# Mutations along the interface of a minibinder for a ShlB/FhaC/HecB family protein

A site built from β-strands and loops poses a mixed chemical problem. Exposed backbone groups need hydrogen-bond partners, aromatic and aliphatic side chains need cover from water, and nearby charges need compatible neighbors. Here that site belongs to a ShlB/FhaC/HecB family hemolysin secretion/activation protein from Enterobacterales, and the binder is a 94-residue miniprotein. All structures and binding changes come from a computational model that assesses predicted interfaces; none is measured.

Target sequence: MVNLDLEGSVNFRVYENWLNYSPHFSLQYSPDSLSSLNRFSLANRWTVRGFDGEYSLQDNKGWYWRNDLSWIIPGKPIQPYIGVDAGQVYGNYNQQYYTGKTAIGSAVGLRGKLLQTRFDLFAGTPLKKPQAFHTDPLTLGFSLQWKY

Starting binder sequence: GRQIRLRADGEAARAVLANLAAKGPALADEWRRLGFPEMPIEFFFNRRADGSPRAELYVPYDKDRVPPERIQELVDLVRQLIPPGSDAFVEVHD

Co-folded model of the target and the binder:
């Protein structure tokens, strides 16, 4: 089994606005069939956002590509962002359940730091999924991390 | 790494959300008072396939900074978000 993860973060300016682009690409390849514990999974908060995670696309091979574009507002501790994620799975497992292999989803949110707390508040929705794949059309969530 | 996971469905999910909003700052203060370092949480509030609400909370922790004998203290803090008498649960898993 081979795993590849690539992450980047680039600040750049468009006219007078500072932006951040933060991609994350992940790929798993295995020539052998995998147990459910080791299968590559999509359509959850960790891979392709915008899905409720009740069901997933799974197989022994796949990739996802997460993309965040954030607005860096001078003097503000809060950065609005949008995210678009895509992924596909390949193999003999997923096709037993779905004719499609692609999940695309989106998120919008606010992230930042206030006092000693880092936060991320977000909403997401699916953009593309297999026809029979069921998911909530709207997900809401947040992340909190604080330091002493 | 390990994480502490809370899951609640139905009315318990709404109660967990309300409890997090009401008790979150106090729980963060208690967390600090107990000497635990930085502790991220992620919270999701979604609808299940049958339309009922679901709340999920994840608290990843560093096993090198939280010894096994102290894990129950963290679980007990997270469990305060659960309304009495519900089937919501808190678990520790890898």
């Amino acid at each position: 089994m081979v795993n590849l993860d690539l992450e980047g973060s680039v600040n750049f300016r468009v006219y007078e606005n500072w932006l951040n682009y933060s991609p994350h690409f992940s790929l798993q390849y295995s020539p052998d069939s995998l147990s459910s514990l080791n299968r590559f999974s999509l359509a959850n908060r960790w891979t392709v956002r915008g899905f409720d995670g009740e069901y997933s696309l799974q197989d022994n091979k796949g990739w996802y590509w997460r993309n965040d574009l954030s607005w860096i507002i001078p003097g503000k501790p809060i950065q609005p962002y949008i995210g678009v994620d895509a992924g596909q799975v390949y193999g003999n497992y997923n096709q037993q359940y779905y004719t499609g292999k692609t999940a695309i989803g989106s998120a919008v949110g606010l992230r930042g730091k206030l006092l000693q707390t880092r936060f991320d508040l977000f909403a997401g929705t699916p953009l593309k999924k297999p026809q029979a794949f069921h998911t909530d059309p709207l997900t809401l969530g947040f992340s909190l991390q604080w330091k002493y | 790494g390990r994480q502490i996971r809370l899951r609640a469905d139905g009315e318990a999910a709404r109660a967990v959300l309300a409890n997090l909003a009401a008790k979150g700052p106090a729980l963060a203060d208690e967390w600090r008072r107990l000497g635990f370092p930085e502790m991220p949480i992620e919270f999701f509030f979604n609808r299940r396939a049958d339309g009922s609400p679901r709340a999920e909370l994840y608290v990843p922790y560093d096993k090198d900074r939280v010894p096994p004998e102290r894990i129950q203290e963290l679980v007990d803090l997270v469990r305060q978000l659960i309304p009495p008498g519900s089937d919501a649960f808190v678990e520790v898993h890898d």

Each step mutates the template, meaning the best design so far, which at first is the starting binder. All mutations are in the binder.

## 1. F43Y

Binder F43, in strand 2, pairs its backbone with that of target F142 and also rests against that residue. With tyrosine in its place, the design comes out far ahead in the prediction, and F43Y enters the template.

Y43 keeps both interactions. Further along the strand, binder F45 gains contact with target G141 and F142, while binder N46 gives up contact with target T139 and hydrogen-bonds to the backbone of target D52. The added hydroxyl has no evident partner on the target, so the benefit may come from a subtle reseating of the strand.

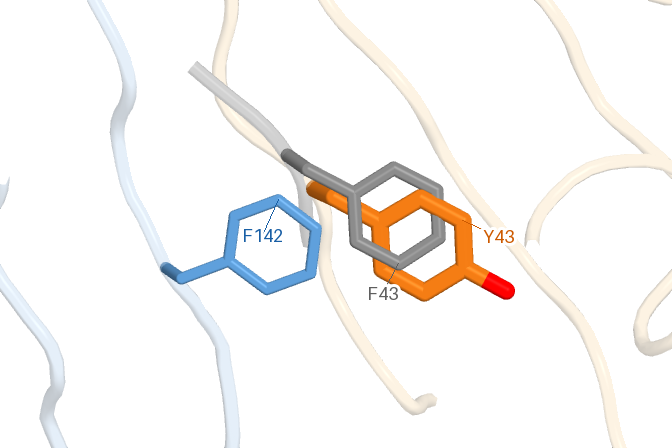
F43Y beside target F142, with the old side chain in gray, the new one in orange and the target in blue. These views use one predicted model apiece and draw its polar contacts as dashes; the text counts only contacts that most of the models share.

## 2. F45Y/E69D

Binder F45, in strand 2, pairs with the backbone of target L140 and touches target L140, G141 and F142. Binder E69, in helix 2, has no lasting contact with the target. The two mutations are predicted to strengthen binding greatly, and both join F43Y in the template.

Y45 retains the pairing, but its packing narrows to target L140, and D69 stays out of the interface. Binder E42 now hydrogen-bonds to target W46, binder F44 reaches the same tryptophan, and binder N46 hydrogen-bonds to target R45. These gains plausibly outweigh some lost packing. Location makes F45Y the likelier cause, but neither mutation is tested alone.

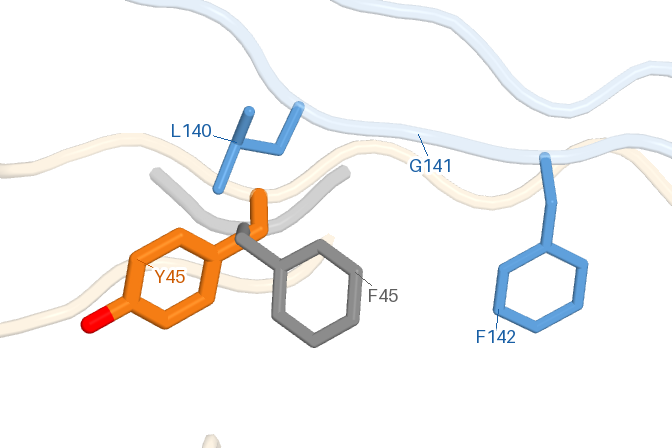
F45Y with target L140, G141 and F142.

## 3. R47L/E56D

In the template, the backbone of binder R47 (strand 2) hydrogen-bonds to target D136, and binder E56 (strand 3) forms a salt bridge with target R45. The double mutant comes out behind in the prediction and is not kept.

D56 preserves the salt bridge, but L47 pairs with the backbone of target L140, previously the partner of binder Y45. The binder moves: its L17 and L20, in helix 1, leave target F142 for L144 and W146, and its R7 loses a salt bridge to target E54. A change in strand register, the alignment of paired residues, may explain the loss.

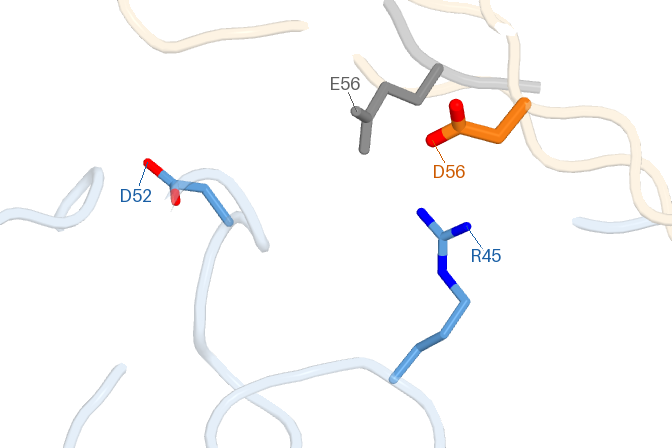
E56D with target R45 and D52.

## 4. R47L

This step isolates R47L, at the binder position whose backbone bonds to target D136. It is predicted to weaken binding, so the template stands.

L47 again pairs with target L140, helix 1 leaves target F142, and the bridge from binder R7 to target E54 disappears. R47L is therefore enough to move the binder without E56D. Arginine may suit the acidic surroundings better than leucine does, though its modelled hydrogen bond uses only its backbone.

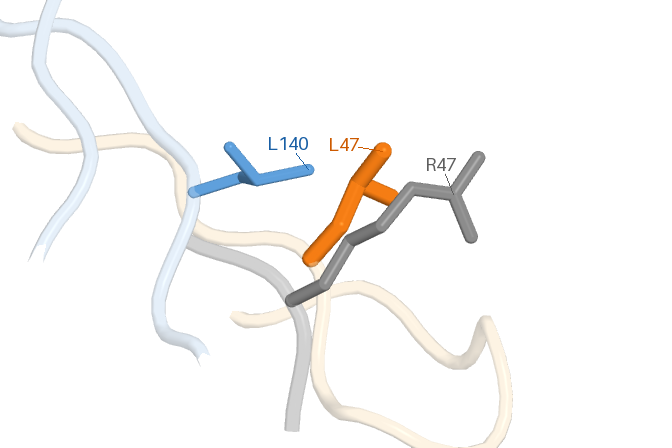
R47L near target L140, with the old binder superimposed on the new pose.

## 5. E42F/R47L

Binder E42, in strand 2, hydrogen-bonds to target W46. Here it becomes phenylalanine, while leucine again replaces binder R47 next to target D136. The pair falls behind the template in the prediction and is dropped.

F42 lies against target W46 and Q145, and L47 pairs with target L140. In the displaced binder, I41 loses both its backbone pairing and its packing with target L144. The new aromatic contact apparently fails to make up for the disturbed strand.

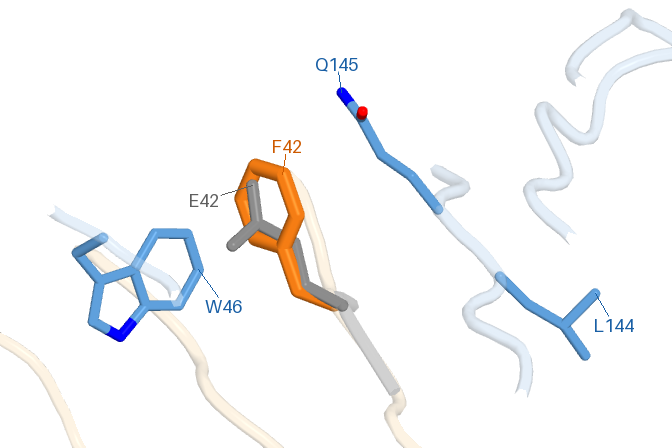
E42F with target W46, L144 and Q145, the old binder overlaid on the new pose.

## 6. E38K/E42D

Binder E38, in the loop before strand 2, hydrogen-bonds to target Q145, as binder E42 does to target W46. Reversing the first charge and shortening the second side chain is predicted to weaken binding sharply. Neither mutation is retained.

K38 only grazes target K147 and Y148, and D42 bonds to target Q145 instead of W46. The binder relocates, breaking the pairing between its I41 and target L144. Aspartate may be too short to hold the original bond, and lysine may be unwelcome near target K147, but the two effects cannot be separated.

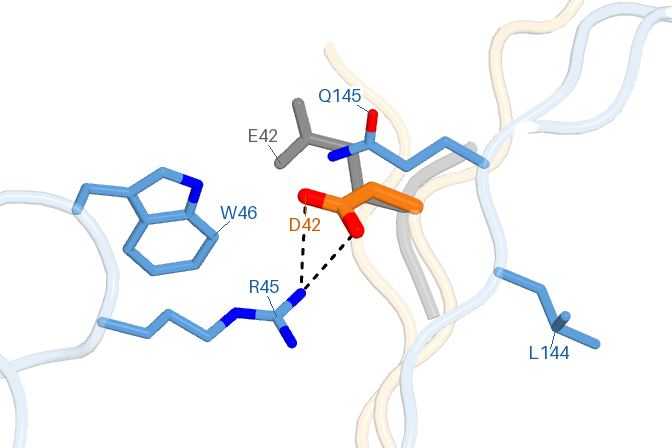
E42D among target R45, W46, L144 and Q145, with the old binder aligned to the new pose.

## 7. E42F

Phenylalanine now replaces binder E42, the hydrogen-bond partner of target W46, with no accompanying mutation. The design comes out far behind in the prediction and is set aside.

F42 touches target W46 and Q145, but its ring cannot replace glutamate's hydrogen bond. The binder moves, and its I41 separates from target L144. Together with step 6, this suggests that both the reach and the polarity of glutamate matter. The contacts do not explain why the penalty is larger without R47L.

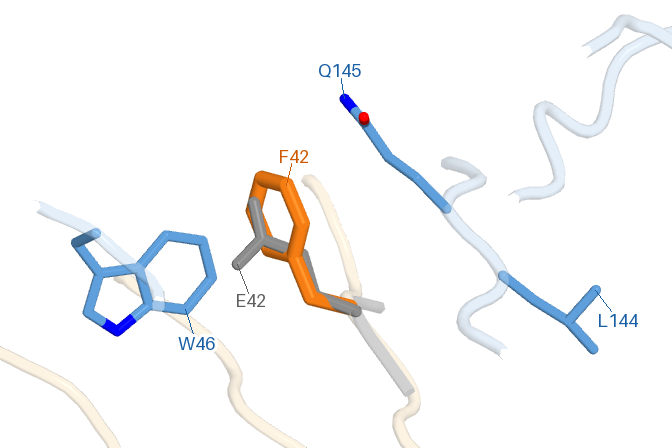
E42F beside target W46, L144 and Q145, with the old binder superimposed on the new pose.

## 8. P37V/Y43L

Binder P37, in a loop, brushes target Y148, while binder Y43 pairs with and leans on target F142. Predicted binding is much weaker with valine and leucine at these positions, and the template is unchanged.

V37 makes no persistent contact. L43 pairs with target L144 and meets target W146, a slip of two residues along the target strand, and helix 1 leaves target F142. An aromatic ring at binder position 43 may help set the register, although losing the rigid proline could also contribute.

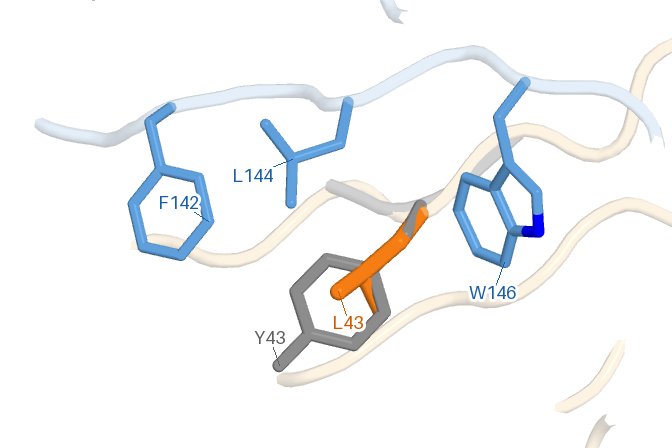
Y43L with target F142, L144 and W146, the old binder overlaid on the new pose.

## 9. N46R/R47K

Binder N46, in strand 2, hydrogen-bonds to target R45, D136, T139 and the backbone of L138, and also touches target D52. Its neighbor R47 bonds through its backbone to target D136. The mutant comes out behind in the prediction and is not carried forward.

Binder R46 turns to the backbone of target D52 and forms a salt bridge with target E54, which loses binder R7. K47 pairs with target L140, as leucine did. The new salt bridge seems a poor exchange for asparagine's network, and a positive charge at position 47 does not preserve the register in this combination.

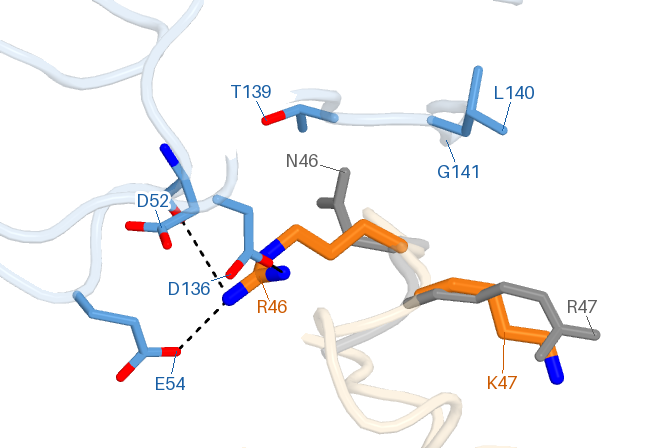
N46R/R47K with target D52, E54, D136, T139 and L140, the old binder aligned to the new pose.

## 10. A49D

Binder A49 lies in the loop after strand 2 and has no consistent target partner. Aspartate here is predicted to weaken binding substantially, so alanine stays.

The binder holds its overall position, but D49 sits close to target D52 and D136. Repulsion among these carboxylates is the likely cost. Binder E38 gains a salt bridge to target K147, but binder R7 loses its bridge to target E54, and binder I41 and Y45 lose packing against target L144 and L140, respectively.

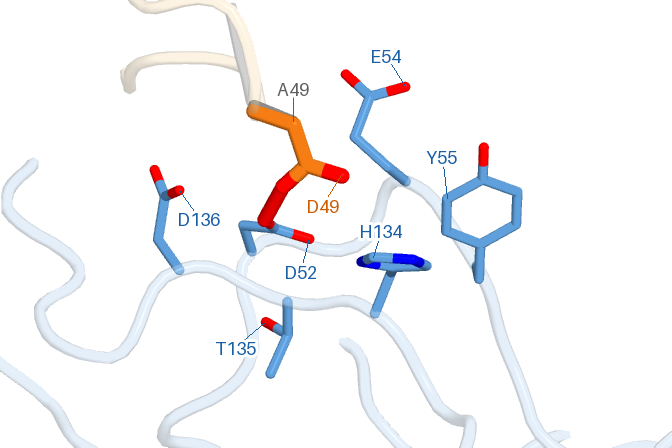
A49D near target D52, E54, Y55, H134, T135 and D136.

## 11. E38Q/Y45K

Binder E38 hydrogen-bonds to target Q145, and binder Y45 both pairs with and covers target L140. With glutamine and lysine substituted, the design lands far behind in the prediction and is discarded.

The model cannot place this binder reliably, so no new contacts can be assigned. Lysine would plausibly be a poorer neighbor for target L140 than an aromatic ring, but the loss of charge at binder position 38 may matter too.

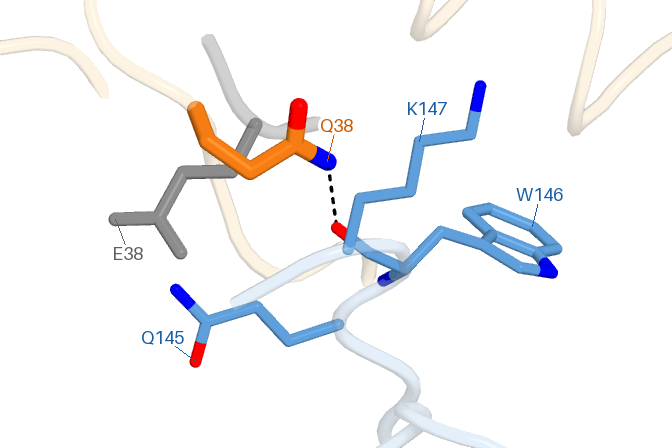
E38Q with target Q145, W146 and K147.

## 12. R32E

Binder R32, in helix 1, lies against Y148, the last residue of the target chain. Reversing its charge brings a large predicted weakening of binding, and the template keeps arginine.

E32 finds no stable partner. The binder settles elsewhere, with its P25 and A28 against target Y148 and its I41 no longer paired with target L144. Arginine's long, cationic side chain suits an aromatic face better than a carboxylate does, so it may anchor this end of the helix.

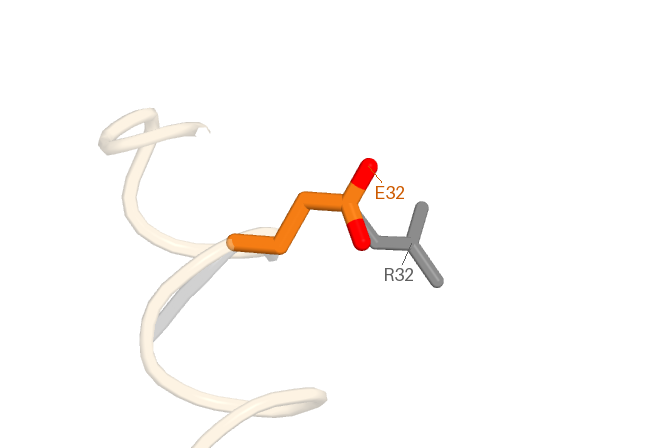
R32E with the old binder superimposed on the new pose and no target residue near enough to draw.

## 13. R47G

Glycine removes the side chain of binder R47, whose backbone bonds to target D136. This variant comes out behind in the prediction and is not adopted.

G47 pairs with target L140, while binder R7 loses target E54 and binder I41 loses its pairing with target L144. Leucine, lysine and glycine all accompany the same new pairing at position 47, which points to the loss of arginine as the cause. How its side chain holds the register is not evident from the contacts.

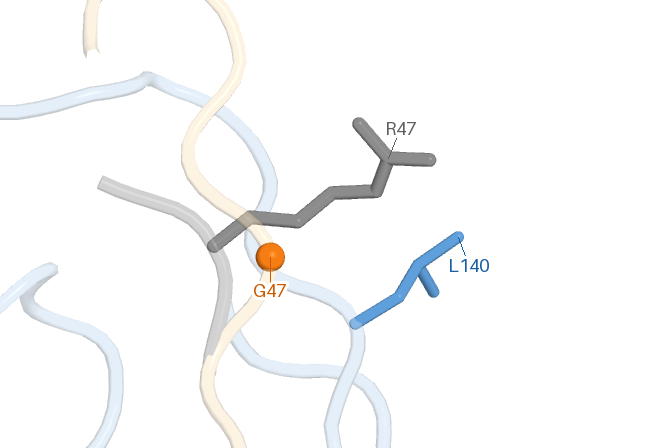
R47G near target L140, with the old binder overlaid on the new pose.

## 14. P40T/N46D

Binder P40, just before strand 2, rests on target Q145, and binder N46 bonds to target R45, D136, L138 and T139. Together the mutations are predicted to weaken binding markedly, and both are left out.

T40 touches target Q145 and K147. D46 forms a salt bridge with target R45 and still touches target T139, but the wider hydrogen-bond network is gone and the binder is displaced. Asparagine both donates and accepts hydrogen bonds, whereas aspartate only accepts and brings charge toward target D52 and D136. That may explain the result, although P40T could share responsibility.

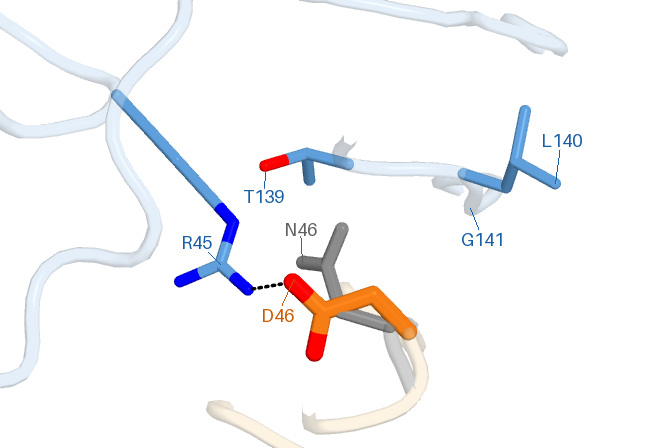
N46D with target R45, T139, L140 and G141, the old binder aligned to the new pose.

## 15. L17M/E56Y

Binder L17, in helix 1, contacts target F142, and binder E56 forms the salt bridge with target R45. The double mutant comes out far behind in the prediction, leaving the template as it is.

M17 only skims target L144, and Y56 makes marginal contact with target G53. As the binder moves, its L20 leaves target F142 and its I41 leaves target L144. Losing the salt bridge, the leucine contact or both could account for the decline.

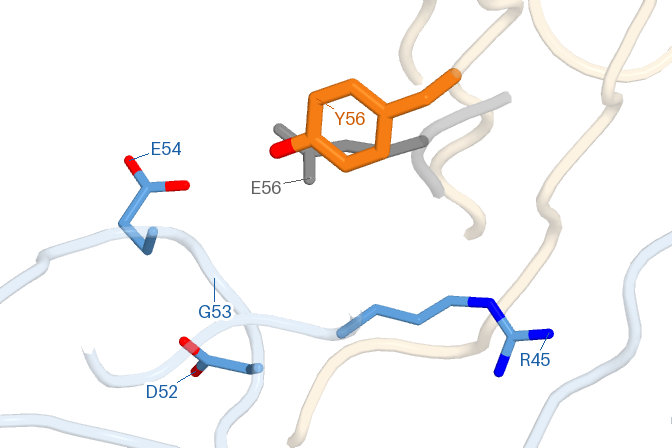
E56Y with target R45, D52, G53 and E54.

## The best design and what the target favors

The best design overall is F43Y/F45Y/E69D, from step 2. It comes out far ahead of the starting binder in the prediction, and its interface is modelled with confidence.

Final binder sequence: GRQIRLRADGEAARAVLANLAAKGPALADEWRRLGFPEMPIEYFYNRRADGSPRAELYVPYDKDRVPPDRIQELVDLVRQLIPPGSDAFVEVHD

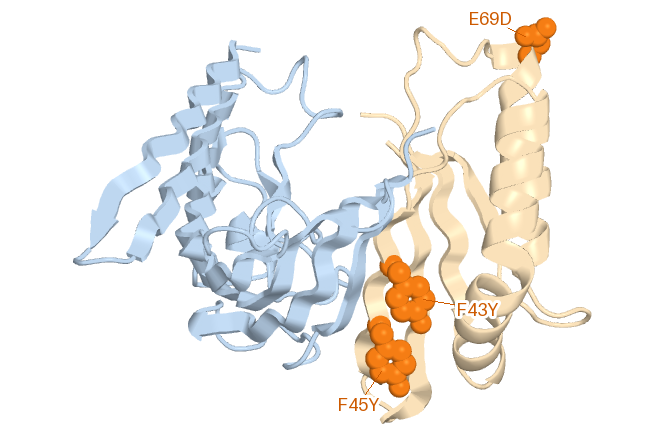
The final complex, with the target in pale blue, the binder in pale orange and side chains that differ from the start as orange spheres.

The predictions favor a binder strand held in one register, with binder I41, Y43 and Y45 paired to the backbones of target L144, F142 and L140. These positions carry an aliphatic side chain at 41 and aromatic ones at 43 and 45. Tyrosine is favored over phenylalanine at 43, and probably at 45, where it is tested only with E69D. Binder F44 adds aromatic contact with target R45, W46 and F122. In helix 1, binder L17 and L20 cover target F142, and arginine at 32 meets target Y148.

Around this core, the favored binder has glutamate at 42 for target W46, a neutral amide at 46 for the polar cluster around target D136, and arginine at 47. Binder E38 bonds to target Q145, binder E56 complements target R45, and binder R7 and R54 complement target E54, although none of these is tested alone.

The predictions disfavor acidic residues at binder positions 32 and 49, phenylalanine at 42, and the tested replacements of R47. Most variants that fall behind also draw helix 1 away from target F142 toward W146 and Y148, so new contacts there are best treated with caution when they come at the expense of the original strand pairing.